Antibody substitutions against a bacterial DUF1330 protein

The target is a bacterial DUF1330 domain-containing protein: MEENHQNINKEGLAVLSTFDESTPVFMLNYLNYKEQVSSTGKTGKETYKEYMKAAFPFFQKIEAEIIFKGKPMTTIIGPSEEKLWDEVLIVKYANKNEFFKLMQFKEYPRELRASALSDSRLICCKL

The starting binder is an antibody Fv: VH: QVQLVQSGAEVKKPGASVKVSCKAFGYISKFNADHWVRQAPGQGLEWVGWIQPFLEIENYAQKFQGRVTMTRDTSISTAYMELSRLRSDDTAVYYCARLPGPGLPVFIWGQGTMVTVSS VL: DIQMTQSPSSVSASVGDRVTIACRASESIDKYLNWYQQRPGKAPQLLIYAASSLKSGVPSRFSGSGSGTDFTLTINSLQPEDFATYYCQQVNDGSGTFGGGTKLEIK

Co-folded model of the target and the binder:
Amino acid sequence: MEENHQNINKEGLAVLSTFDESTPVFMLNYLNYKEQVSSTGKTGKETYKEYMKAAFPFFQKIEAEIIFKGKPMTTIIGPSEEKLWDEVLIVKYANKNEFFKLMQFKEYPRELRASALSDSRLICCKL
Amino acid sequence: QVQLVQSGAEVKKPGASVKVSCKAFGYISKFNADHWVRQAPGQGLEWVGWIQPFLEIENYAQKFQGRVTMTRDTSISTAYMELSRLRSDDTAVYYCARLPGPGLPVFIWGQGTMVTVSS
Amino acid sequence: DIQMTQSPSSVSASVGDRVTIACRASESIDKYLNWYQQRPGKAPQLLIYAASSLKSGVPSRFSGSGSGTDFTLTINSLQPEDFATYYCQQVNDGSGTFGGGTKLEIK
Repeated sequence: MEENHQNINKEGLAVLSTFDESTPVFMLNYLNYKEQVSSTGKTGKETYKEYMKAAFPFFQKIEAEIIFKGKPMTTIIGPSEEKLWDEVLIVKYANKNEFFKLMQFKEYPRELRASALSDSRLICCKL
Repeated sequence: QVQLVQSGAEVKKPGASVKVSCKAFGYISKFNADHWVRQAPGQGLEWVGWIQPFLEIENYAQKFQGRVTMTRDTSISTAYMELSRLRSDDTAVYYCARLPGPGLPVFIWGQGTMVTVSS
Repeated sequence: DIQMTQSPSSVSASVGDRVTIACRASESIDKYLNWYQQRPGKAPQLLIYAASSLKSGVPSRFSGSGSGTDFTLTINSLQPEDFATYYCQQVNDGSGTFGGGTKLEIK
């Protein structure tokens, strides 16, 4: 079974590339954590926390800020039996190039992030 | 313009604990970490650790693991560093430091808090 | 942890002299190195960030260079207020490791 939730969508990157150079970019992270990461025995949530710790120095090298972190609690409008994400994170980047800089760091802990998640979305928004 | 103001000097006995406060005035991003650095008399600067309470992550220097706890009360923009089981070689000036915002890693420093550990 | 080796540990110089201070990292830190000045009894003050970028308000007689593992701070035409201790700090790996310092004394 493919883990499509971790694949980079090249069409999405192409859309992002069309943004003006000064337009702030908002990356909506929808996260479901694994119950357990088999290689370490830790939970996905613990592993994602380790990922954020390893990623923090890279975020300090770019113009980016986490502006929202929260746990979905209930659906107000929509299918009531739909499973909710474990967590939602919104990261604001000053512009598209700041996000691309993050993607280009060779030592960015991509695999640690992927190992923590059973499902995920990264959705690009602008104002 | 960001300013960091620390609590006053402390005199403690070996085995005690100390909690130093650092209040921020002006804008500080929630994404910023609170760094703590100390300097023993006549010695160089020594990094103690940092926290990012918004992300619930921290990194303490290995020599302080198990003895240091860093916290932030966001409602009053105040960071704290608590060091336990004090010994005489913990005598130092303790500084807090923060980045002024997202981007380049540039620190704003508090004025320092002298902690003296003596019998 | 990344270790920072700073040399010399002290230097004696006269007003008007040129001084160079070196800092070496145990592994590459790219350009993510800061330089600080500390006067006695005062908190450190940032001089240079990202190896070579001068903080606003710092005199142009200060300059930094280097990348990877080897970095230098240069002070051209020393002034009386420059007699202080100087520290490098790496900010590459999520810690803030400092060099041992260089005390710059008046000859």

Binder residues are marked HC for heavy chain or LC for light chain, and unmarked residues belong to the target. Numbering runs sequentially along each chain and follows no antibody scheme.

The site spans a helical stretch from Lys49 to Lys61, a short loop and the strand that follows. In the starting design, the helix's Phe56 is surrounded by HC Phe31, HC Ala33, HC Trp50, HC Gln52, HC Leu55 and HC Ile57. The heavy chain also reaches Lys49 and Lys53 on the helix and Glu65, Ile66 and Lys69 on the strand, while the light chain meets Lys61. All structures and outcomes here are computed, and none has been confirmed by experiment.

1. HC P105L is expected to help relative to the start. The proline, in CDR-H3, only grazes Gln60, whereas leucine rests against it, probably because the longer side chain fills space that the compact ring cannot. Nearby, HC Phe31 trades Phe59 for Ile67, HC Phe54 leaves Ile66 and HC Ile57 leaves Met52. This candidate becomes the running best.

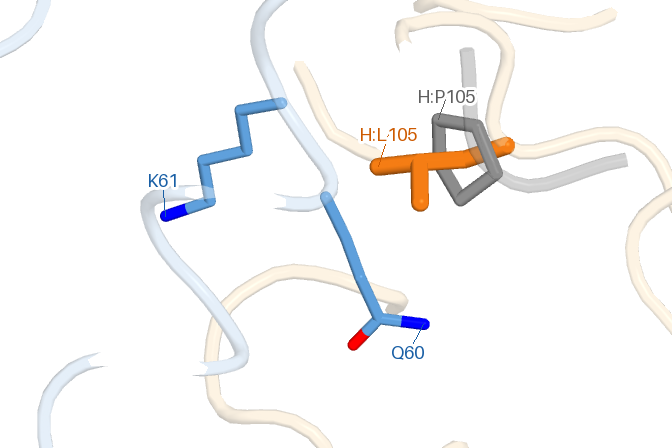
HC P105L beside Gln60 and Lys61, with the old side chain in gray, the new one in orange and target residues in blue. Here and below, any dashes link polar atoms that lie close in one sampled model; the text counts only contacts that most of the models share.

2. HC F54Y performs about the same in silico. Either ring at this CDR-H2 position lies against Lys69, so the added hydroxyl appears to offer little. HC Leu105 also picks up Lys61, but the running best is unchanged.

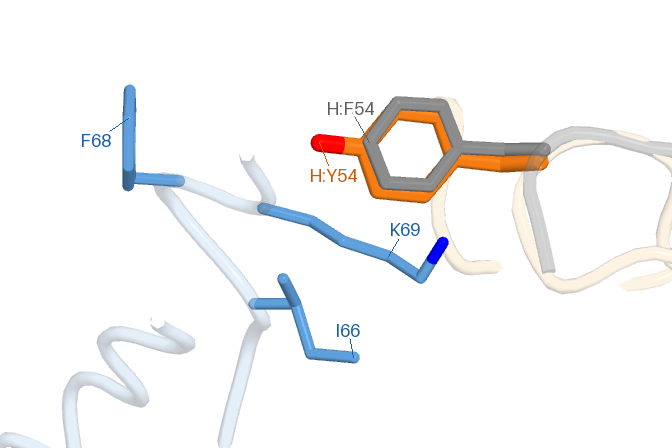
HC F54Y with Ile66, Phe68 and Lys69.

3. With HC F31L, predicted binding stays level. In the running best, this CDR-H1 phenylalanine covers Glu65, Ile66 and Ile67. Leucine keeps the first two and touches Phe56, while HC Phe54 regains Ile66. An aromatic ring seems unnecessary here, though the substitution is not kept.

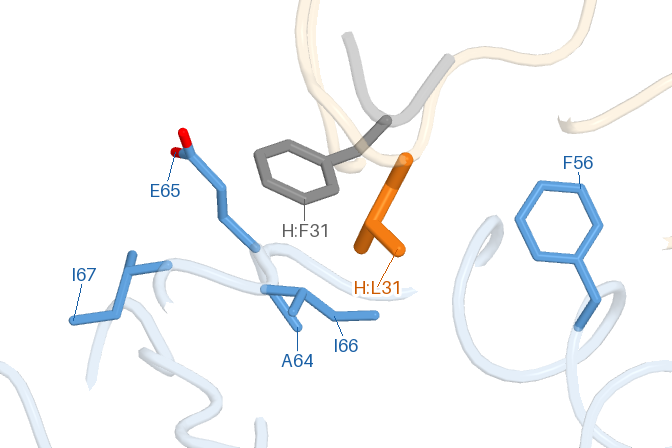
HC F31L among Phe56, Ala64, Glu65, Ile66 and Ile67.

4. HC G103E is predicted to destabilize the complex. The CDR-H3 glycine forms a backbone-to-backbone hydrogen bond with Ile62 in the target's loop. Glutamate loses that bond and merely brushes Glu63. Glycine may permit a close approach that a side chain obstructs, and the neighboring negative charges may also repel. The glycine stays.

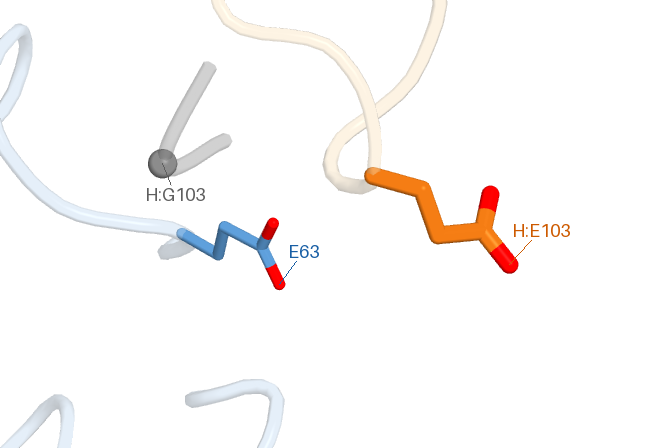
HC G103E near Glu63, with the old binder laid onto the new pose.

5. HC F54E/LC D93S outperforms the running best in silico. HC Glu54 makes only glancing contact with Lys69, where the phenylalanine sat closely, and LC residue 93 in CDR-L3 skims Pro57 before and after. HC Phe31 and HC Leu55 now reach Lys69, and HC Pro102 meets Ala64. In exchange, HC Phe31 loses Ile67 and HC Glu56 loses its backbone hydrogen bond to Lys49. An acidic residue may suit this lysine-rich surface, but the contacts give no clear explanation and neither substitution is tested alone. Both are carried forward.

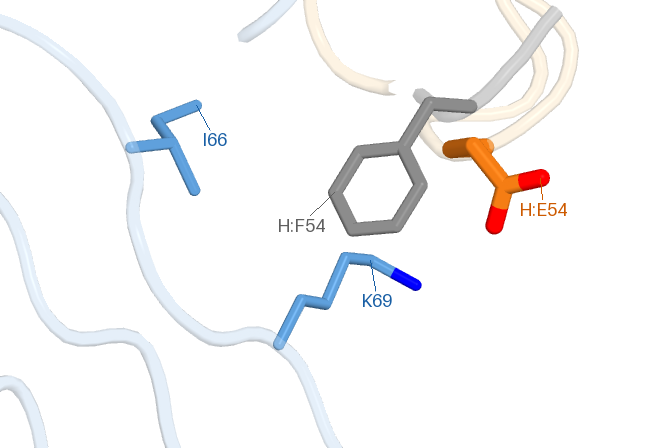
HC F54E with Ile66 and Lys69.

6. HC F31S/HC E58M makes little predicted difference. HC Ser31 replaces the ring's packing against Ile66 and Lys69 with a hydrogen bond to the Ile66 backbone, possibly an even trade. HC residue 58, in CDR-H2, bonds to Lys53 through its backbone, which methionine does too. Neither substitution is adopted.

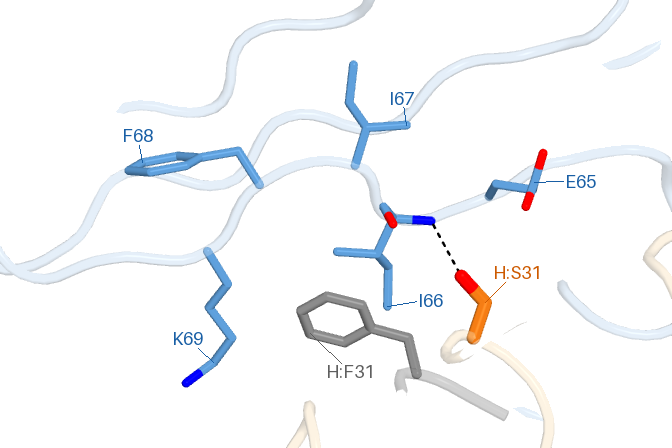
HC F31S alongside the target segment from Glu65 to Lys69.

7. HC S29Y/HC Q52V/HC G101R is a better predicted binder. In CDR-H1, HC Ser29 scarcely reaches Ile66, while the larger tyrosine leans on Glu65. In CDR-H2, HC Val52 keeps the glutamine's contact with Phe56 and offers the ring a wholly nonpolar surface. HC residue 101, in CDR-H3, has no consistent target contact in either form, and HC Pro102 loses Ala64. The tyrosine and valine are plausible contributors, but this candidate cannot separate the three substitutions. All enter the running best.

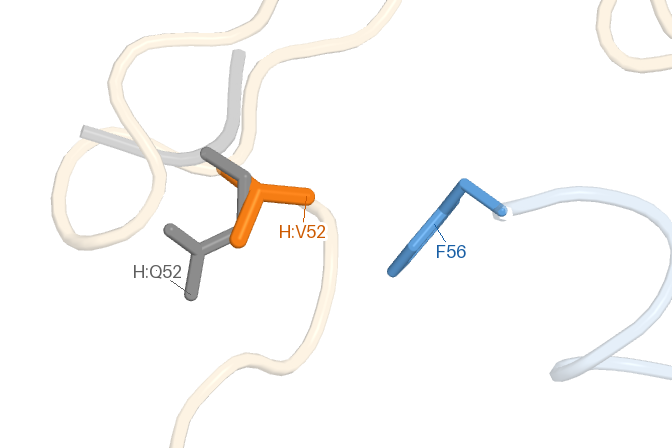
HC Q52V next to Phe56.

8. HC Y27K/HC L55R is far less likely to bind, by the model. HC Lys27, in CDR-H1, gives up the tyrosine's faint contact with Glu65. HC Leu55, in CDR-H2, spans Phe56, Ile66 and Lys69, and arginine retains only the first two. A positive charge on a hydrophobic patch beside a lysine is a likely cost, though the other substitution may share the blame. Both are dropped.

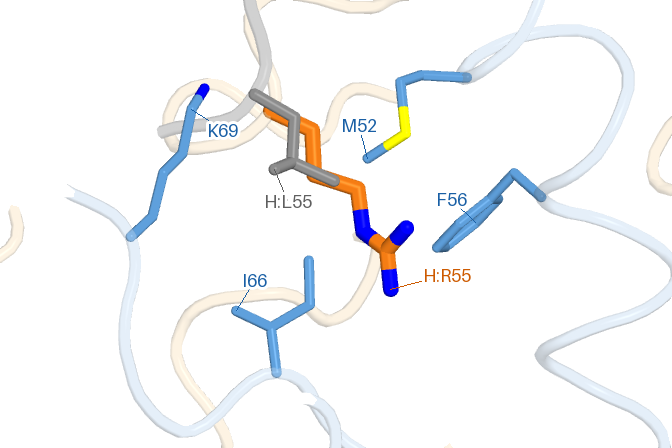
HC L55R among Met52, Phe56, Ile66 and Lys69.

9. HC V52N is expected to hurt. Asparagine still touches Phe56, while HC Ile57 gains Lys49 and HC Leu55 loses Lys69. Because asparagine is close to valine in size, the result suggests that a polar amide suits the aromatic ring less well. That fits the earlier replacement of glutamine here. The running best keeps valine.

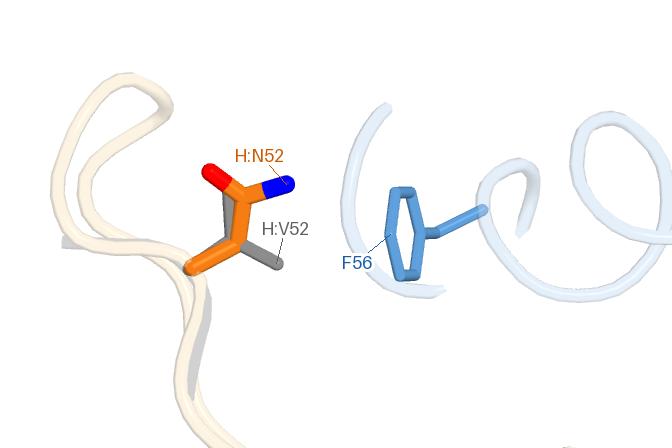
HC V52N next to Phe56.

10. HC V52N/LC N92Y underperforms in silico. In CDR-L3, LC Asn92 hydrogen bonds to Lys61 through both backbone and side chain. Tyrosine keeps the backbone bond, lies against Lys61 and Glu107, and hydrogen bonds to the latter. HC Asn52 remains on Phe56, and among other shifts HC Tyr29 loses Glu65. Since HC V52N is unfavorable alone, the tyrosine's own effect is unclear, but its new contacts do not rescue the pair. Neither is retained.

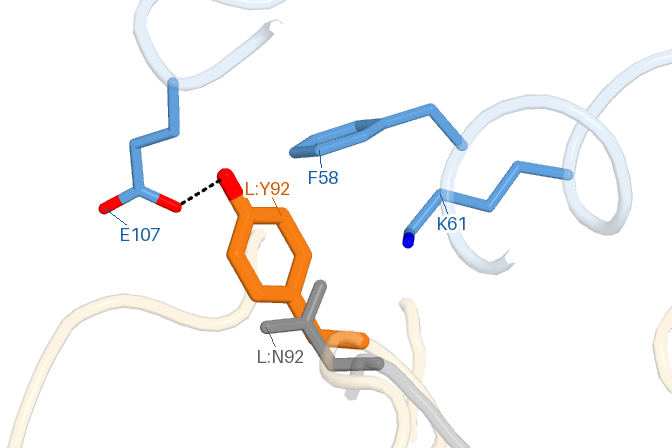
LC N92Y with Phe58, Lys61 and Glu107.

11. HC N32Q/HC R101S is about as likely to bind as the running best, by the model. Neither the CDR-H1 position nor the CDR-H3 position engages the target consistently, before or after, which probably explains the tolerance. The result also hints that HC Arg101 is not essential to the predicted gain in candidate 7. The running best stands.

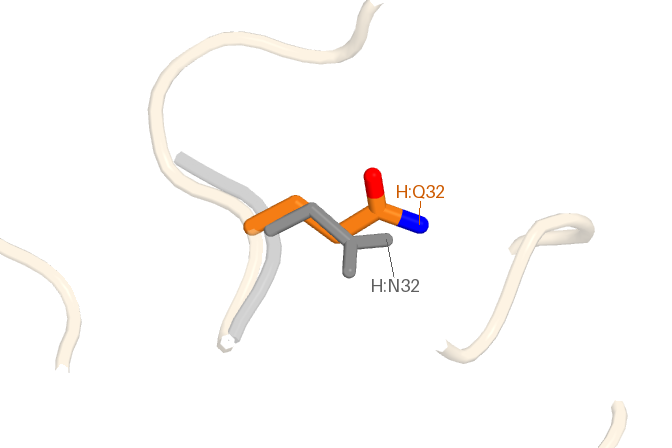
HC N32Q, with no target residue close enough to be drawn.

12. HC V52N/LC N92Y/LC G94S is a poorer predicted binder. LC Ser94, in CDR-L3, settles against Pro57, which the glycine hardly reaches. LC Tyr92 again engages Lys61 and Glu107, and HC Asn52 again sits by Phe56. The extra light-chain contacts apparently fail to offset the loss of valine, and nothing is carried forward.

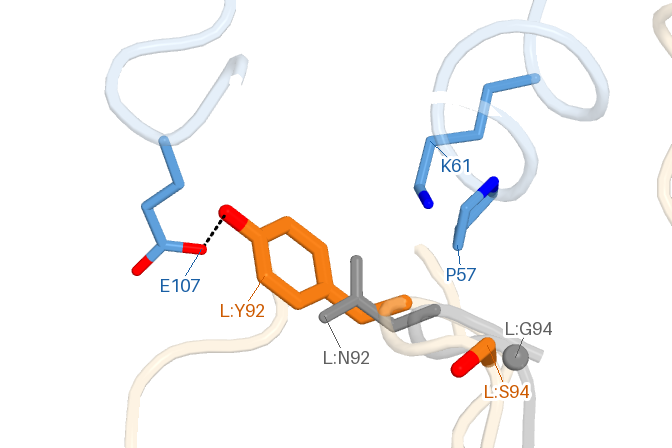
LC N92Y/LC G94S with Pro57, Lys61 and Glu107.

13. The model predicts that HC W50G/HC L55E destabilizes the complex. Glycine removes the broad CDR-H2 tryptophan ring from Phe56. HC Glu55 forms a salt bridge with Lys69 but gives up the leucine's contacts with Phe56 and Ile66. Elsewhere, HC Glu56 gains a salt bridge to Lys49 and HC Asn59 loses Lys53. The new charge pairs seem a poor exchange for hydrophobic packing, although the cost cannot be assigned to either substitution. Both are set aside.

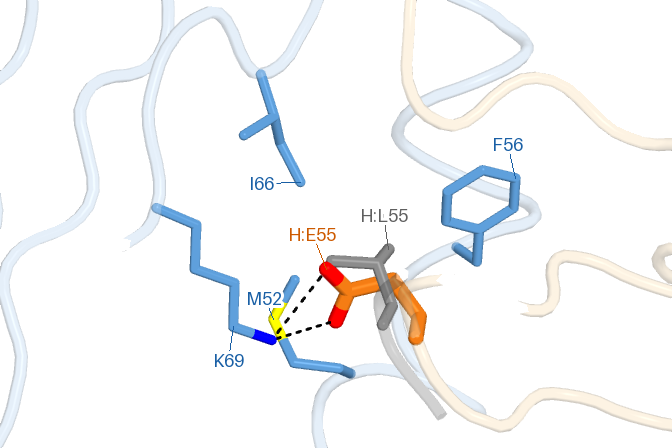
HC L55E among Met52, Phe56, Ile66 and Lys69.

14. HC F31W/HC E56D/LC Y32G underperforms by a wide margin in silico. HC Trp31 holds Ile66 but loses Lys69, as does HC Leu55. In CDR-H2, HC Asp56 turns a marginal contact with Lys49 into a salt bridge. In CDR-L1, glycine removes the tyrosine ring that lies against Lys61. That loss, the tryptophan's bulk or both could be responsible, and the running best remains in place.

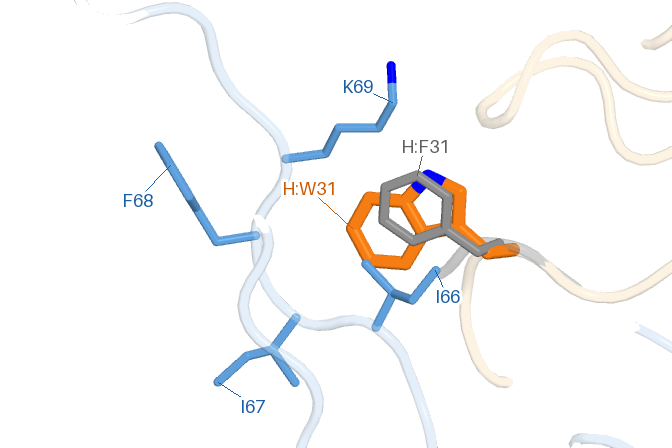
HC F31W with Ile66, Ile67, Phe68 and Lys69.

15. HC L55E/HC I57K/HC R101F is expected to hurt greatly. The model cannot place this candidate reliably, so its new contacts are unknown. In the running best, HC Leu55 and its CDR-H2 neighbor HC Ile57 both touch Phe56, and the isoleucine also meets Lys53. Charging both positions plausibly disrupts that cluster, though an effect from replacing HC Arg101, which lacks a stable contact, cannot be excluded. None of these substitutions is kept.

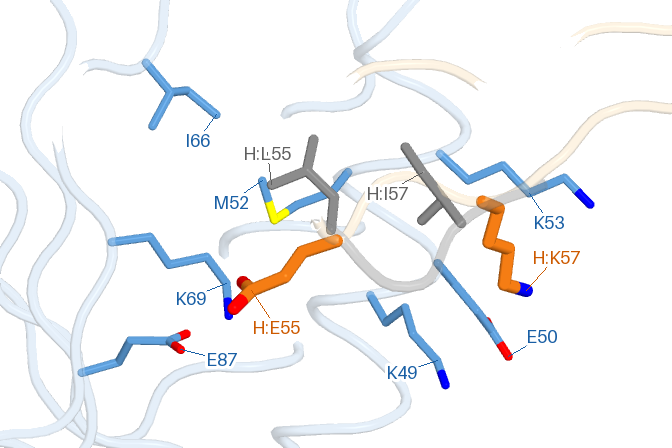
HC L55E/HC I57K near Lys49, Met52, Lys53, Ile66 and Lys69, with the variant laid onto the earlier design's pose.

The best design overall is candidate 7, which carries HC S29Y/HC Q52V/HC F54E/HC G101R/HC P105L/LC D93S. It is a far better predicted binder than the start, and its interface is modelled with confidence.

Its sequence is: VH: QVQLVQSGAEVKKPGASVKVSCKAFGYIYKFNADHWVRQAPGQGLEWVGWIVPELEIENYAQKFQGRVTMTRDTSISTAYMELSRLRSDDTAVYYCARLPRPGLLVFIWGQGTMVTVSS VL: DIQMTQSPSSVSASVGDRVTIACRASESIDKYLNWYQQRPGKAPQLLIYAASSLKSGVPSRFSGSGSGTDFTLTINSLQPEDFATYYCQQVNSGSGTFGGGTKLEIK

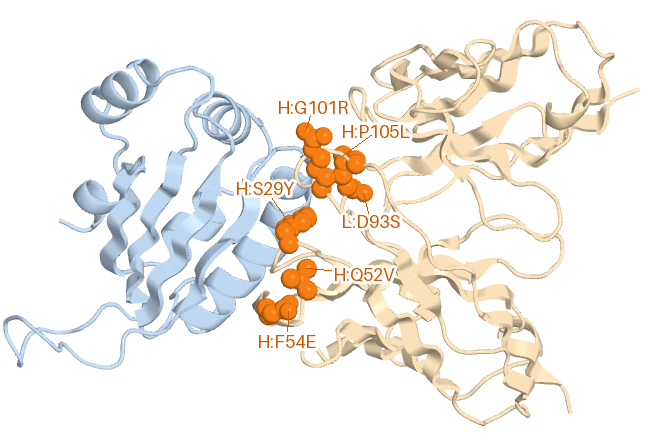
The final complex, with the target in pale blue, the binder in pale orange and side chains that differ from the start as orange spheres.

Against this target, the predictions favor a hydrophobic surround for Phe56, built from HC Ala33, HC Trp50, HC Val52, HC Leu55 and HC Ile57, with the leucine extending to Ile66 and Lys69. The clearest evidence is at HC position 52, where valine is preferred to asparagine. In CDR-H3, they favor leucine over proline at HC position 105, against Gln60 and Lys61, and glycine at HC position 103 for the backbone bond to Ile62. The best design also places HC Tyr29 on Glu65, meets Lys53 with HC Asn59 and the backbone of HC Glu58, and holds Lys61 with LC Tyr32 and LC Asn92.

HC positions 31, 32, 54, 58 and 101 appear more tolerant, although tryptophan at the first and phenylalanine at the last occur only in much poorer predicted binders. The combined substitutions argue against charges at HC positions 55 and 57, and against reducing HC Trp50 or LC Tyr32 to glycine. In these predictions, candidates that gain salt bridges while giving up such packing still come out behind.